# Reading an Antibody Interface on a Corynebacterium Recombinase

The target is a resolvase/invertase-type recombinase catalytic domain-containing protein from Corynebacterium, and the sequence shown may be only one domain of it. Enzymes of this family cut and rejoin DNA.

Target sequence: MHPVFVTRPVRSVEDLGAAIIVVAYGRAAAETRPVPRNLDALADLLRETQVRRVVVTDWRVPEASIGGLLDVFADTGVELTH

The binder is an antibody Fv, a heavy and a light variable domain. Residues are numbered sequentially along each chain as shown, not by an antibody numbering scheme.

Starting design: VH: QVQLQESGPGLVKPSETLSLTCTVSGGSISSLNYIWGWIRQPPGKGLEWIGSILLIASPSYNPSLKSRVTISVDTSKNQFSLKMNSMTAADTAVYYCARYFYSRRPRSALREEERTPYWGQGTLVTVSS VL: QSALTQPPSVSGAPGQRVAISCTGSSAYIGPGSTIHWYQQLPRTAPKLLIYGNSNRPSGVPDRFSGSQSGTSASLVITGLQPEDEADYFCQSLVYDTIRAVFGTGTKVTVL

Here is the predicted structure of the unmutated complex.
Amino acid sequence: MHPVFVTRPVRSVEDLGAAIIVVAYGRAAAETRPVPRNLDALADLLRETQVRRVVVTDWRVPEASIGGLLDVFADTGVELTH
Amino acid sequence: QVQLQESGPGLVKPSETLSLTCTVSGGSISSLNYIWGWIRQPPGKGLEWIGSILLIASPSYNPSLKSRVTISVDTSKNQFSLKMNSMTAADTAVYYCARYFYSRRPRSALREEERTPYWGQGTLVTVSS
Amino acid sequence: QSALTQPPSVSGAPGQRVAISCTGSSAYIGPGSTIHWYQQLPRTAPKLLIYGNSNRPSGVPDRFSGSQSGTSASLVITGLQPEDEADYFCQSLVYDTIRAVFGTGTKVTVL
Repeated sequence: MHPVFVTRPVRSVEDLGAAIIVVAYGRAAAETRPVPRNLDALADLLRETQVRRVVVTDWRVPEASIGGLLDVFADTGVELTH
Repeated sequence: QVQLQESGPGLVKPSETLSLTCTVSGGSISSLNYIWGWIRQPPGKGLEWIGSILLIASPSYNPSLKSRVTISVDTSKNQFSLKMNSMTAADTAVYYCARYFYSRRPRSALREEERTPYWGQGTLVTVSS
Repeated sequence: QSALTQPPSVSGAPGQRVAISCTGSSAYIGPGSTIHWYQQLPRTAPKLLIYGNSNRPSGVPDRFSGSQSGTSASLVITGLQPEDEADYFCQSLVYDTIRAVFGTGTKVTVL
């Protein structure tokens, strides 16, 4: 599977999850899918979509919140790049 | 798989600035789950952490060195660098670059080789007139 | 003053068990950090023995084991062999601050 490119600003779990849903399922289907609201839900989304790499071009996550997001990508084995 | 290689001068004059570069191959410095660091060891002495950087966060430095150390990343060249100002004979050491896996959890879906620390082979820097 | 303290030396006869402690504050040893252990033979670069508190990389003999409890970590060598005579360093990787500090080092002597 090719990398998922996220070009919209990412400030939170919700922003990242919403972007992944649109890329993985398409915009129309994404309107009916719940956006992950916590780290466990993001991990479930990553496992469900089976993405291997996520590329974020506009990273705006506060430094205090980075650790939790990185833990999710480490746990799921999905590569996160900027 | 991932390999790190230090490069830079082996000899630096007192009071001058050391510049070292670590070239990363077999992996990407843009990967966010890795911490990139510099370590040194004076001859016959212990290992000393100099500083570390996570691409999307502020760098961290050893307090005893912080006033004269800068670590930077060049993602276009897949490299990170160390600058250390005001070198003295006490700074003569083998300098290593390293990559550490960032995970606060005991388990990961990643393979062992992606989760282990890797070091460069080291480069001797001598400070002498 | 070092953030991580190790005994300067330990010794044992071949076949015996030795343990190397690595002690610090909760800032360096505990849930927010992980411990790596390295072996260093004379005039060589350090070699990874244990990563992530207790994981042994491929190629490292199973007589080496690591553990962490409270504000202390331990490297245990069982079945001590002459080639185990070396310096051993613990390293704490503190995730919140990305600090990667080393212990003071321990010389293991095989009697």

No one has measured binding here: the structures and the rankings alike are computed by a structure prediction model.

How does the starting design sit? In the model, the heavy chain makes all the main contacts. Its first loop, CDR-H1, runs along the target's strand at Glu79, Leu80 and Thr81 and reaches His82. Heavy Leu32 rests against Trp59, Leu80, Thr81 and His82, while heavy Asn33 uses its side chain to hydrogen-bond the backbone of Leu70. CDR-H2 covers the helical side: heavy Leu54 meets Leu70, heavy Ile56 nestles among Trp59, Ile66 and His82, and heavy Ser58 bonds to Glu63 through its own backbone. CDR-H3 reaches the acidic stretch, where heavy Arg104 and Arg105 form salt bridges with Asp71 and Asp75, and heavy Tyr102 covers Gly67 and Leu70.

Each round makes one or more substitutions in the best design so far, the baseline. A variant predicted to rank better becomes the new baseline; any other is set aside.

## Round 1: heavy Ser103→Gly/Ser108→Arg

What if CDR-H3 gives up one serine for glycine and another for a long, charged arginine? The pair ranks worse, and the baseline stays. Heavy Ser108 had used its side chain to hydrogen-bond the backbone of target Ala74; Arg108 finds no lasting partner on the target. Position 103 made only light contact before and still does. In CDR-H1, heavy Ser31 loses its hydrogen bond to Glu79, and Asn33 switches from the backbone of Leu70 to those of Val78 and Leu80. The lost serine bond may matter, but the two substitutions are not separated.

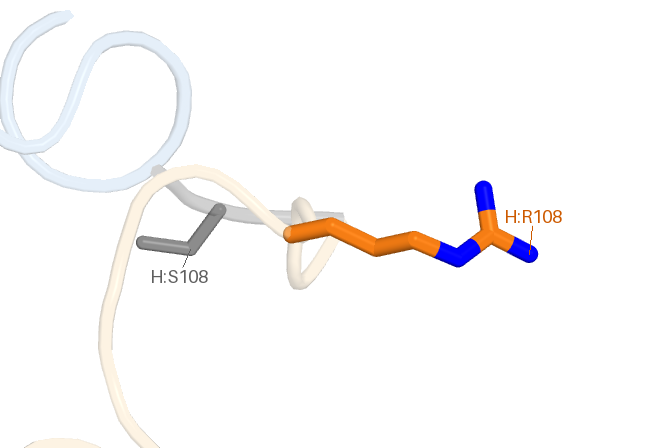
Heavy Ser108→Arg, old side chain gray and new one orange, with the old binder laid onto the new pose; target residues would be blue, but none is close enough to be drawn. Dashes in these pictures mark polar contacts in a single prediction; only those that persist from model to model count as bonds in the text.

## Round 2: heavy Ser58→Asp/Ser108→Pro

Can heavy position 58, beside target Glu63, take an acid while position 108 becomes proline? The prediction is far worse, so the baseline is unchanged. Ser58 had bonded to Glu63 through its backbone, and Ser108 had held the backbone of Ala74. With both replaced, the model no longer settles on a believable placement, so new contacts cannot be read. One plausible contributor is repulsion between Asp58 and Glu63, both negative, though the proline may share the blame.

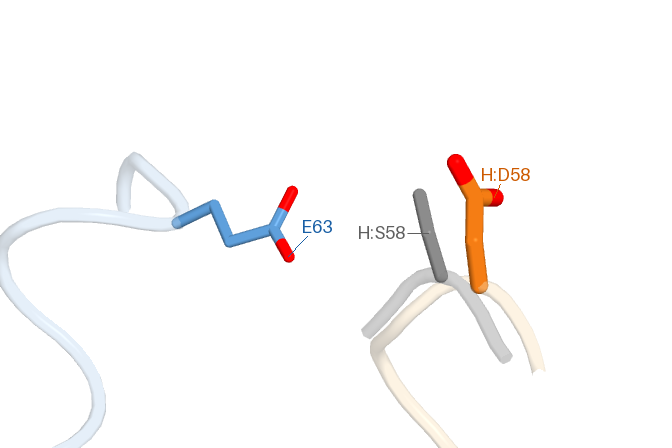
Heavy Ser58→Asp beside target Glu63.

## Round 3: heavy Ser103→Tyr/Arg104→Tyr

Could two neighboring tyrosines replace a serine and an arginine at the tip of CDR-H3? Far worse, says the ranking, and the baseline holds. Ser103 had only grazed target Asp71 and Ala74, but Arg104 had lain against Gly67 and Asp71 and formed a salt bridge with that aspartate. The variant's pose is too uncertain to interpret. Tyrosine carries no positive charge to answer Asp71, which probably hurts, although the second tyrosine was never tested apart.

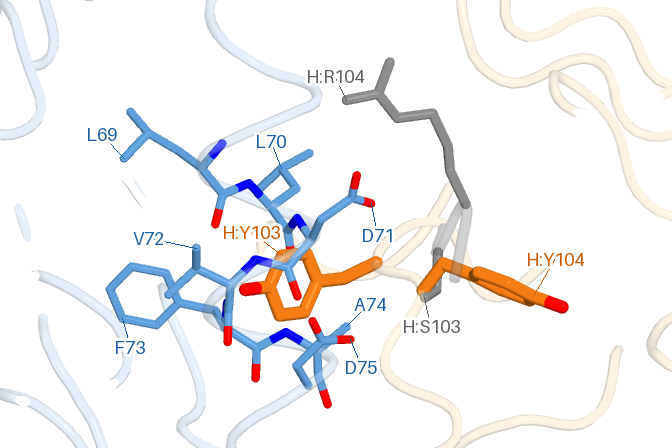
Heavy Ser103→Tyr/Arg104→Tyr, laid onto the earlier design's pose, near target Asp71, Ala74 and neighboring residues.

## Round 4: heavy Leu54→Phe/Ala109→Tyr

Would larger, aromatic side chains fill the surface better in CDR-H2 and CDR-H3? This pair falls far below the baseline, which carries on. Leu54 had rested on target Leu70. Ala109 had sat against Thr76, with a backbone-to-backbone hydrogen bond to Asp75. The model offers no reliable arrangement for the variant. Ala109 is small and close to the target, so tyrosine may simply be too big there, but the phenylalanine could be equally at fault.

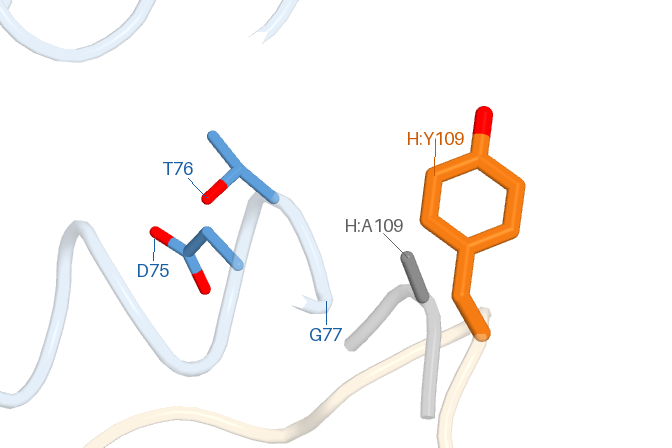
Heavy Ala109→Tyr near target Asp75, Thr76 and Gly77.

## Round 5: heavy Tyr102→Gln/Ala109→Ser

What if the aromatic ring at heavy 102 gives way to a polar chain, with only a small change at 109? The result is far worse again, and the baseline is kept. Tyr102 had covered target Gly67 and Leu70; Ala109 had touched Thr76 and bonded to Asp75 through its backbone. The predicted complex loses its definition. Glutamine lacks the ring that covered Leu70, a likely part of the trouble, while the serine's share stays unknown.

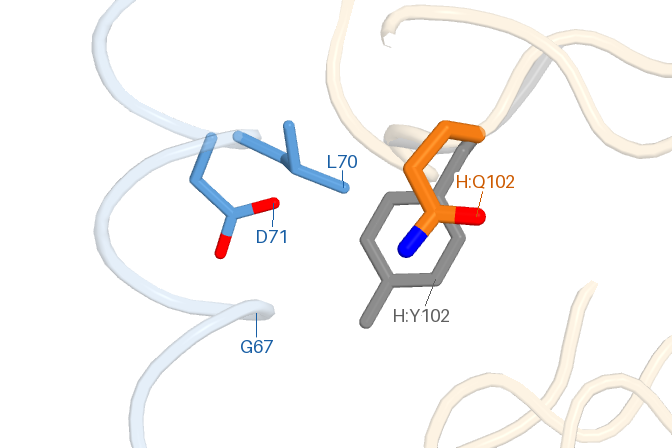
Heavy Tyr102→Gln, laid onto the earlier design's pose, near target Gly67, Leu70 and Asp71.

## Round 6: heavy Leu54→Pro/Ala57→Ser

Can CDR-H2 tolerate a proline at 54 and a slightly more polar residue at 57? The model ranks this variant far worse, leaving the baseline in place. Leu54 had met target Leu70, and Ala57 had lain against Glu63. No dependable pose emerges to show what replaces them. Proline is smaller and stiffer than leucine, so it may cover Leu70 less well, but the serine came along too and cannot be cleared.

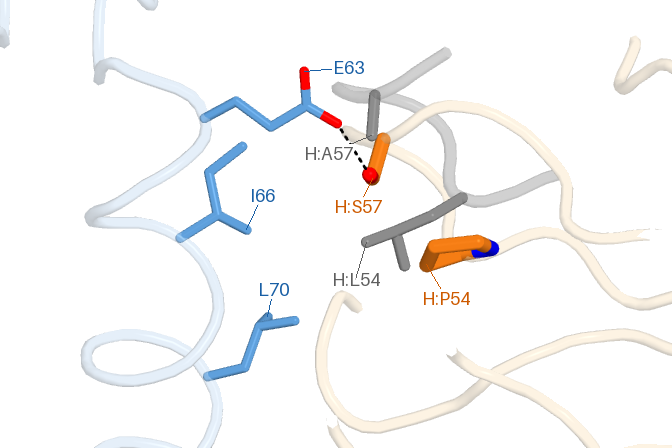
Heavy Leu54→Pro/Ala57→Ser near target Glu63, Ile66 and Leu70.

## Round 7: heavy Arg105→Gly/Leu110→Ala

What happens if CDR-H3 gives up a salt bridge and trims a greasy side chain? The variant ranks far better and becomes the new baseline. On paper it loses contacts: Arg105 had paired with target Asp75, and Gly105 reaches nothing steadily; Leu110 had rested on Gly77, and Ala110 only brushes Ala74 and Gly77. Ser31 lets go of Glu79, and Asn33 now bonds to the backbones of Val78 and Leu80 instead of Leu70. The same CDR-H1 shift accompanied a worse result in Round 1, so it does not account for the gain. The contacts leave the improvement unexplained, and the two substitutions share the credit.

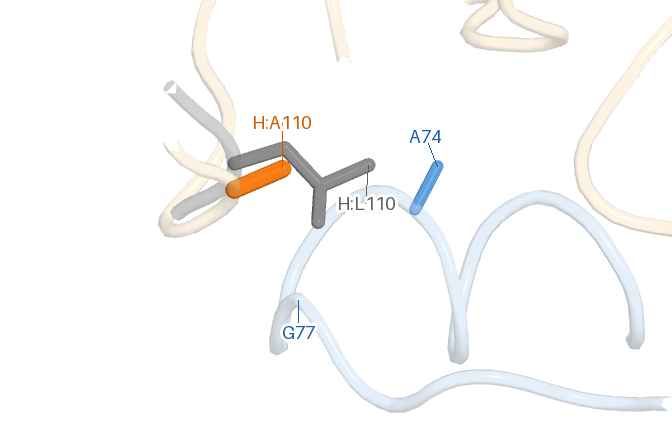
Heavy Leu110→Ala near target Ala74 and Gly77.

## Round 8: heavy Leu55→Tyr

Would an aromatic residue at heavy 55 grip target His82 more firmly? Alone, this substitution ranks far worse, and the Round 7 design remains the baseline. Tyr55 still touches His82, as Leu55 did, and Ser30 adds a side-chain hydrogen bond to the histidine's backbone. Yet Leu32 moves off His82 toward Leu70, and Tyr102 loses Gly67. The bulkier ring may disturb its neighbors, though these modest shifts hardly explain so large a drop.

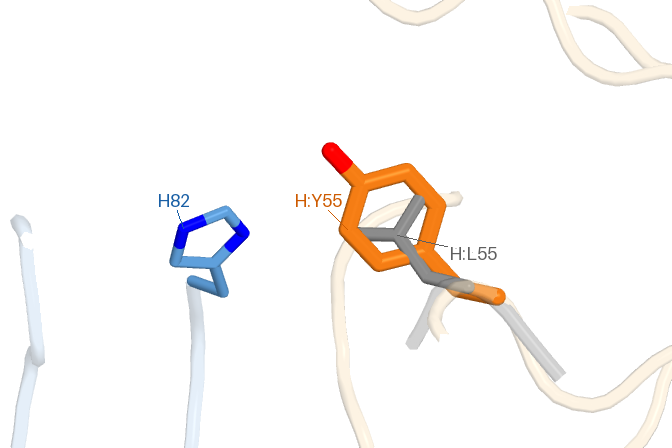
Heavy Leu55→Tyr beside target His82.

## Round 9: heavy Tyr102→Ile

If heavy 102 needs only to be greasy, should isoleucine do? Its ranking is far worse, and the baseline does not move. Tyr102 had covered target Gly67 and Leu70; Ile102 ends up against Asn38 as the whole pose shifts. Leu32 loses His82, while Ala57 and Ser58 lose Glu63. With a single substitution, the effect belongs to this position: a greasy chain without tyrosine's ring seems not to be enough.

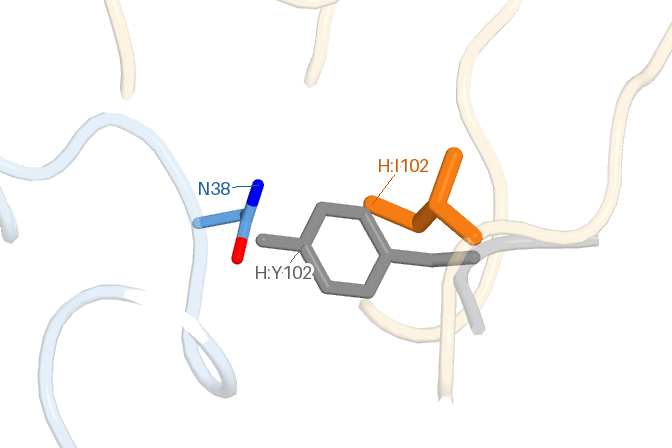
Heavy Tyr102→Ile near target Asn38, with the old binder laid onto the new pose.

## Round 10: heavy Ser58→Thr/Tyr102→Ser

How about a gentle change at 58 joined to a drastic one at 102? Together they rank far worse, so the baseline survives. Ser58 had bonded to target Glu63 through both its backbone and its side chain, and Tyr102 had again covered Gly67 and Leu70. The model cannot place the variant with any assurance. Serine is far too small to replace the tyrosine ring, a likely cause given Round 9, but threonine's own effect is not isolated.

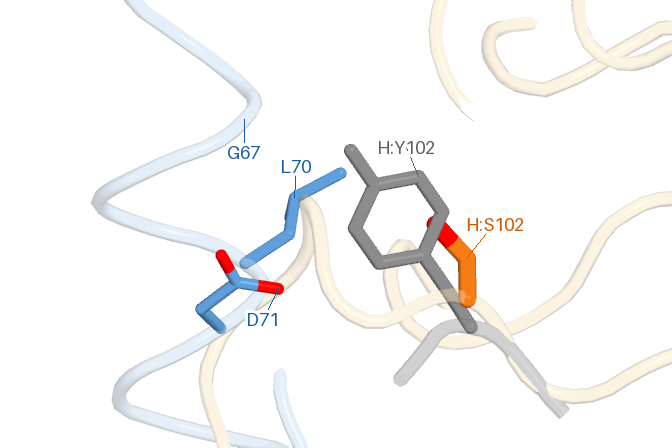
Heavy Tyr102→Ser, laid onto the earlier design's pose, near target Gly67, Leu70 and Asp71.

## Round 11: heavy Ile56→Trp

Heavy Ile56 sits in a greasy spot; does the largest aromatic side chain suit it? The variant drops far below the baseline and is not carried forward. Ile56 had touched target Trp59, Ile66 and His82. Trp56 keeps Ile66 and gains Leu70, but loses the other two. Nearby, Ala57 and Ser58 lose Glu63, and heavy Arg111 comes close to target Arg52, another positive charge. Tryptophan's size probably pushes CDR-H2 out of its fit, and a new bond from Ser31 to Glu79 does not make up for it.

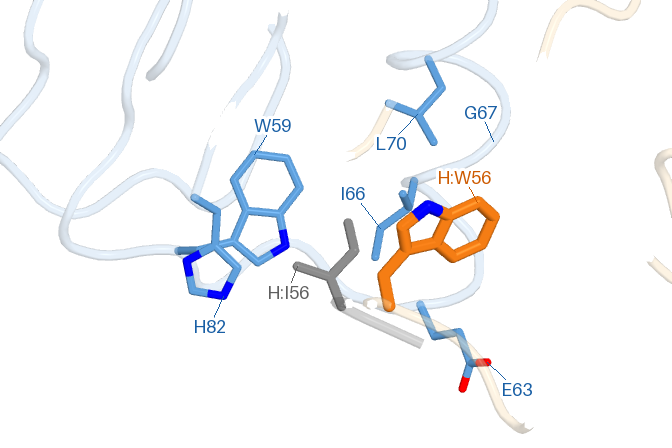
Heavy Ile56→Trp near target Trp59, Ile66, Leu70 and His82.

## Round 12: heavy Asn33→Gly

What is the side chain of heavy Asn33 worth? Removing it ranks far worse, and the baseline keeps its asparagine. That side chain had hydrogen-bonded the backbones of target Val78 and Leu80 and lain against Glu79; Gly33 merely skims Leu70 and Leu80. Ser31 gains a bond to Glu79, and Ala109 gains a backbone bond to Ala74, but neither rescues the ranking. Glycine has no side chain with which to bond, the likeliest reason for the fall.

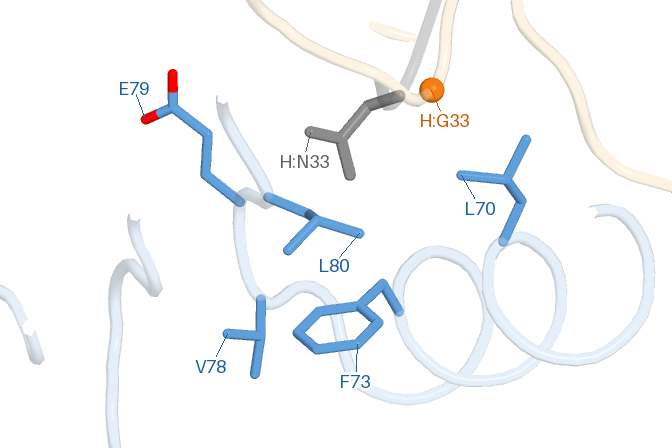
Heavy Asn33→Gly near target Leu70, Val78, Glu79 and Leu80.

## Round 13: heavy Leu54→Phe

Phenylalanine at heavy 54 appeared in Round 4 with a partner; how does it fare alone? Still far worse, and the baseline stands. Phe54 rests on target Leu70 just as Leu54 did, so the local contact survives. The losses lie next door, where Ala57 and Ser58 come away from Glu63, while heavy Arg111 nears target Arg52, like charge facing like. The larger ring may crowd the loop, which would fit a share of the blame in Round 4.

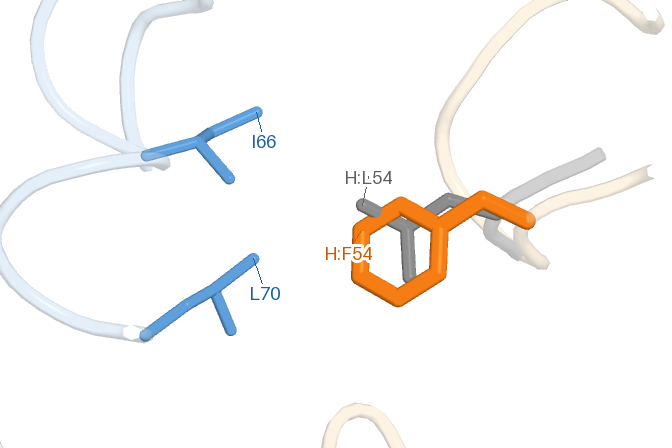
Heavy Leu54→Phe near target Ile66 and Leu70.

## Round 14: heavy Leu32→Tyr

Can tyrosine at heavy 32 keep leucine's contacts and add a hydrogen bond? It does both, yet it ranks worse, though not far worse, and the baseline remains. Tyr32 still touches target Trp59, Leu80 and His82, keeps the backbone bond to Leu80, adds Thr81 and bonds to the backbone of Val56. The one listed loss is Asn33's bond to Val78. A polar hydroxyl may suit this greasy patch less well, but the contacts do not settle the matter.

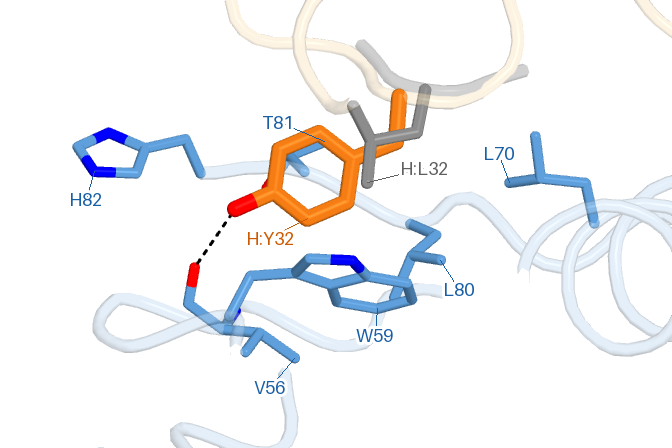
Heavy Leu32→Tyr near target Val56, Trp59, Leu80, Thr81 and His82.

## Round 15: heavy Ser31→His/Ser108→Arg

Arginine returns at heavy 108, now with histidine at 31; does the new setting help? The ranking is far worse, and the baseline is retained. This time Arg108 does engage, lying against target Ala74 and Asp75 and forming a salt bridge with Asp75, while His31 reaches Glu79. But Asn33 loses its bonds to Val78 and Leu80, and Ala109 loses its backbone bond to Asp75. A new charge pair apparently does not repay those losses, and neither substitution can be judged alone.

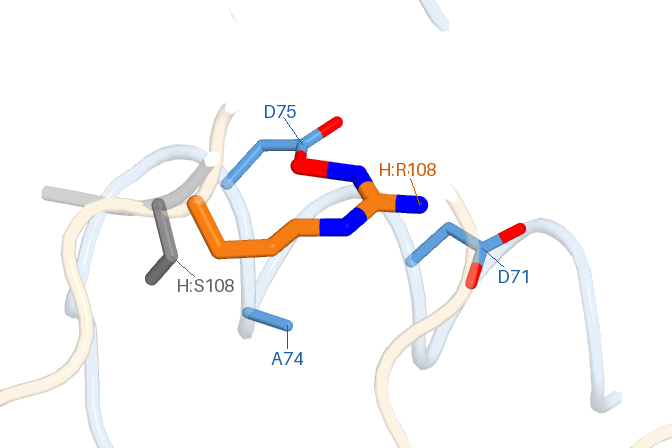
Heavy Ser108→Arg near target Asp71, Ala74 and Asp75.

## Round 16: heavy Ser31→Glu

What does a negative charge do at heavy 31? It sends the ranking far down, and the baseline keeps serine. Ser31 had only light contact with target Leu80 and Thr81, so little was at stake in the old side chain. With glutamate, the model finds no arrangement it trusts. Target Glu79 lies close by, and repulsion between two negative charges is a reasonable suspect.

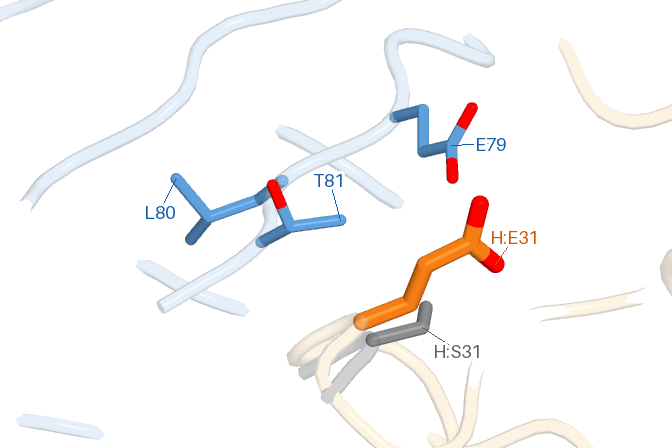
Heavy Ser31→Glu, laid onto the earlier design's pose, near target Glu79, Leu80 and Thr81.

## Round 17: heavy Ser31→Arg

And a positive charge at the same place? This one ranks better and becomes the new baseline. Where Ser31 had barely met the target, Arg31 lies along Glu79 and Thr81. Leu32 also reaches Thr81, and Asn33 trades its bonds to Val78 and Leu80 for contact with Leu70 and a bond to its backbone. Arginine's charge is opposite to that of Glu79, which probably helps, although no salt bridge is seen between them.

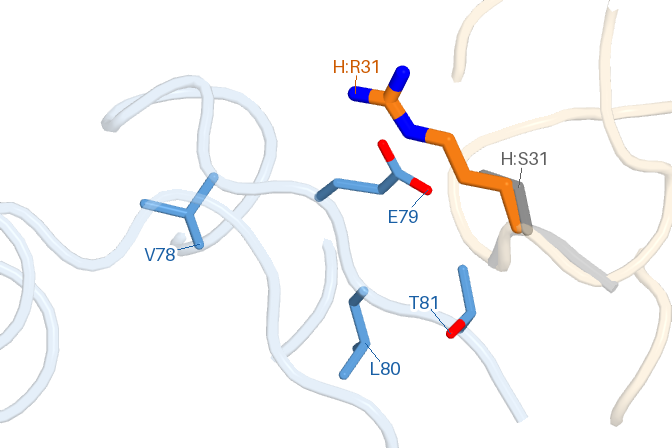
Heavy Ser31→Arg near target Val78, Glu79, Leu80 and Thr81.

## Round 18: heavy Ser30→Asp/Arg104→Glu

What if heavy 104 reverses its charge while 30 turns acidic? The pair ranks far worse, leaving the Round 17 design as the baseline. Ser30 had shared a backbone-to-backbone bond with target His82. Arg104 had formed a salt bridge with Asp71 and bonded to the backbone of Gly67. The new pose is too doubtful to read. Glu104 would set negative against negative at Asp71, a likely problem, but Asp30 may contribute.

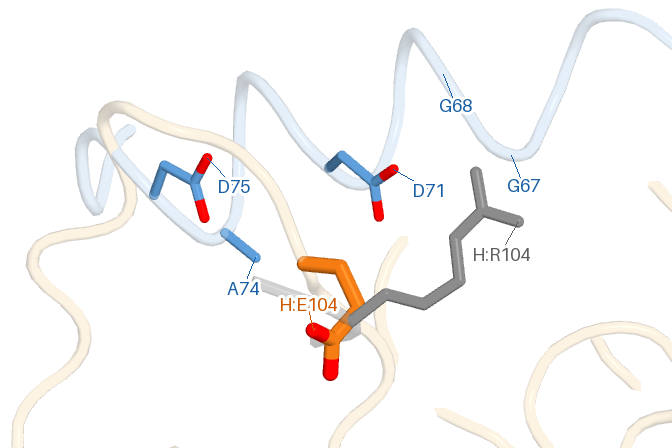
Heavy Arg104→Glu, laid onto the earlier design's pose, near target Gly67, Asp71, Ala74 and Asp75.

## What this target wants from a binder

The overall best is the Round 17 design, which carries heavy Ser31→Arg/Arg105→Gly/Leu110→Ala and is predicted to rank far better than the start.

Final design: VH: QVQLQESGPGLVKPSETLSLTCTVSGGSISRLNYIWGWIRQPPGKGLEWIGSILLIASPSYNPSLKSRVTISVDTSKNQFSLKMNSMTAADTAVYYCARYFYSRGPRSAAREEERTPYWGQGTLVTVSS VL: QSALTQPPSVSGAPGQRVAISCTGSSAYIGPGSTIHWYQQLPRTAPKLLIYGNSNRPSGVPDRFSGSQSGTSASLVITGLQPEDEADYFCQSLVYDTIRAVFGTGTKVTVL

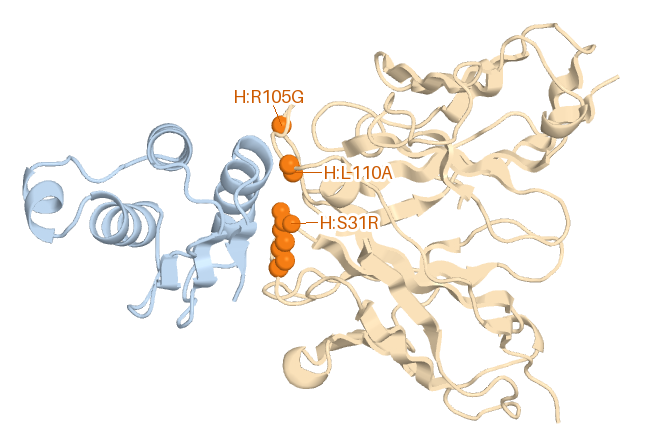
The whole final complex, target pale blue and binder pale orange, with the side chains that differ from the start shown as orange spheres.

The predictions favor a heavy-chain interface with three kinds of contact. The first is greasy and closely fitted. Leucine at heavy 32, 54 and 55 and isoleucine at 56 suit the surface around target Trp59, Ile66, Leu70 and His82, and each loses rank when swapped alone for an aromatic residue. Heavy 102 is the opposite case: it favors tyrosine over isoleucine, and the pairs that put glutamine or serine there also fall.

The second is polar and precise. Asparagine at heavy 33 is favored for its side-chain bonds to the target's backbone, and glycine cannot supply them. Serines at 58 and 108 and alanine at 109 look worth keeping, but they were changed only in pairs, so that advice is tentative.

The third is charge. This face of the target is acidic, with Glu63, Asp71, Asp75 and Glu79. Arginine at heavy 31 is favored and glutamate there is strongly disfavored; arginine at 104 appears valuable, though it too was replaced only in company. Adding acids here is best avoided. Yet positive charge is not welcome everywhere: both pairs with arginine at 108 lose rank, and the pair that removes Arg105 and shortens Leu110 gains greatly. Why it gains, and which half matters, remains open.

The broader lesson is that a longer list of contacts does not guarantee a better predicted rank. How well a side chain's size and charge suit its place, and whether its neighbors keep their own contacts, deserve as much attention.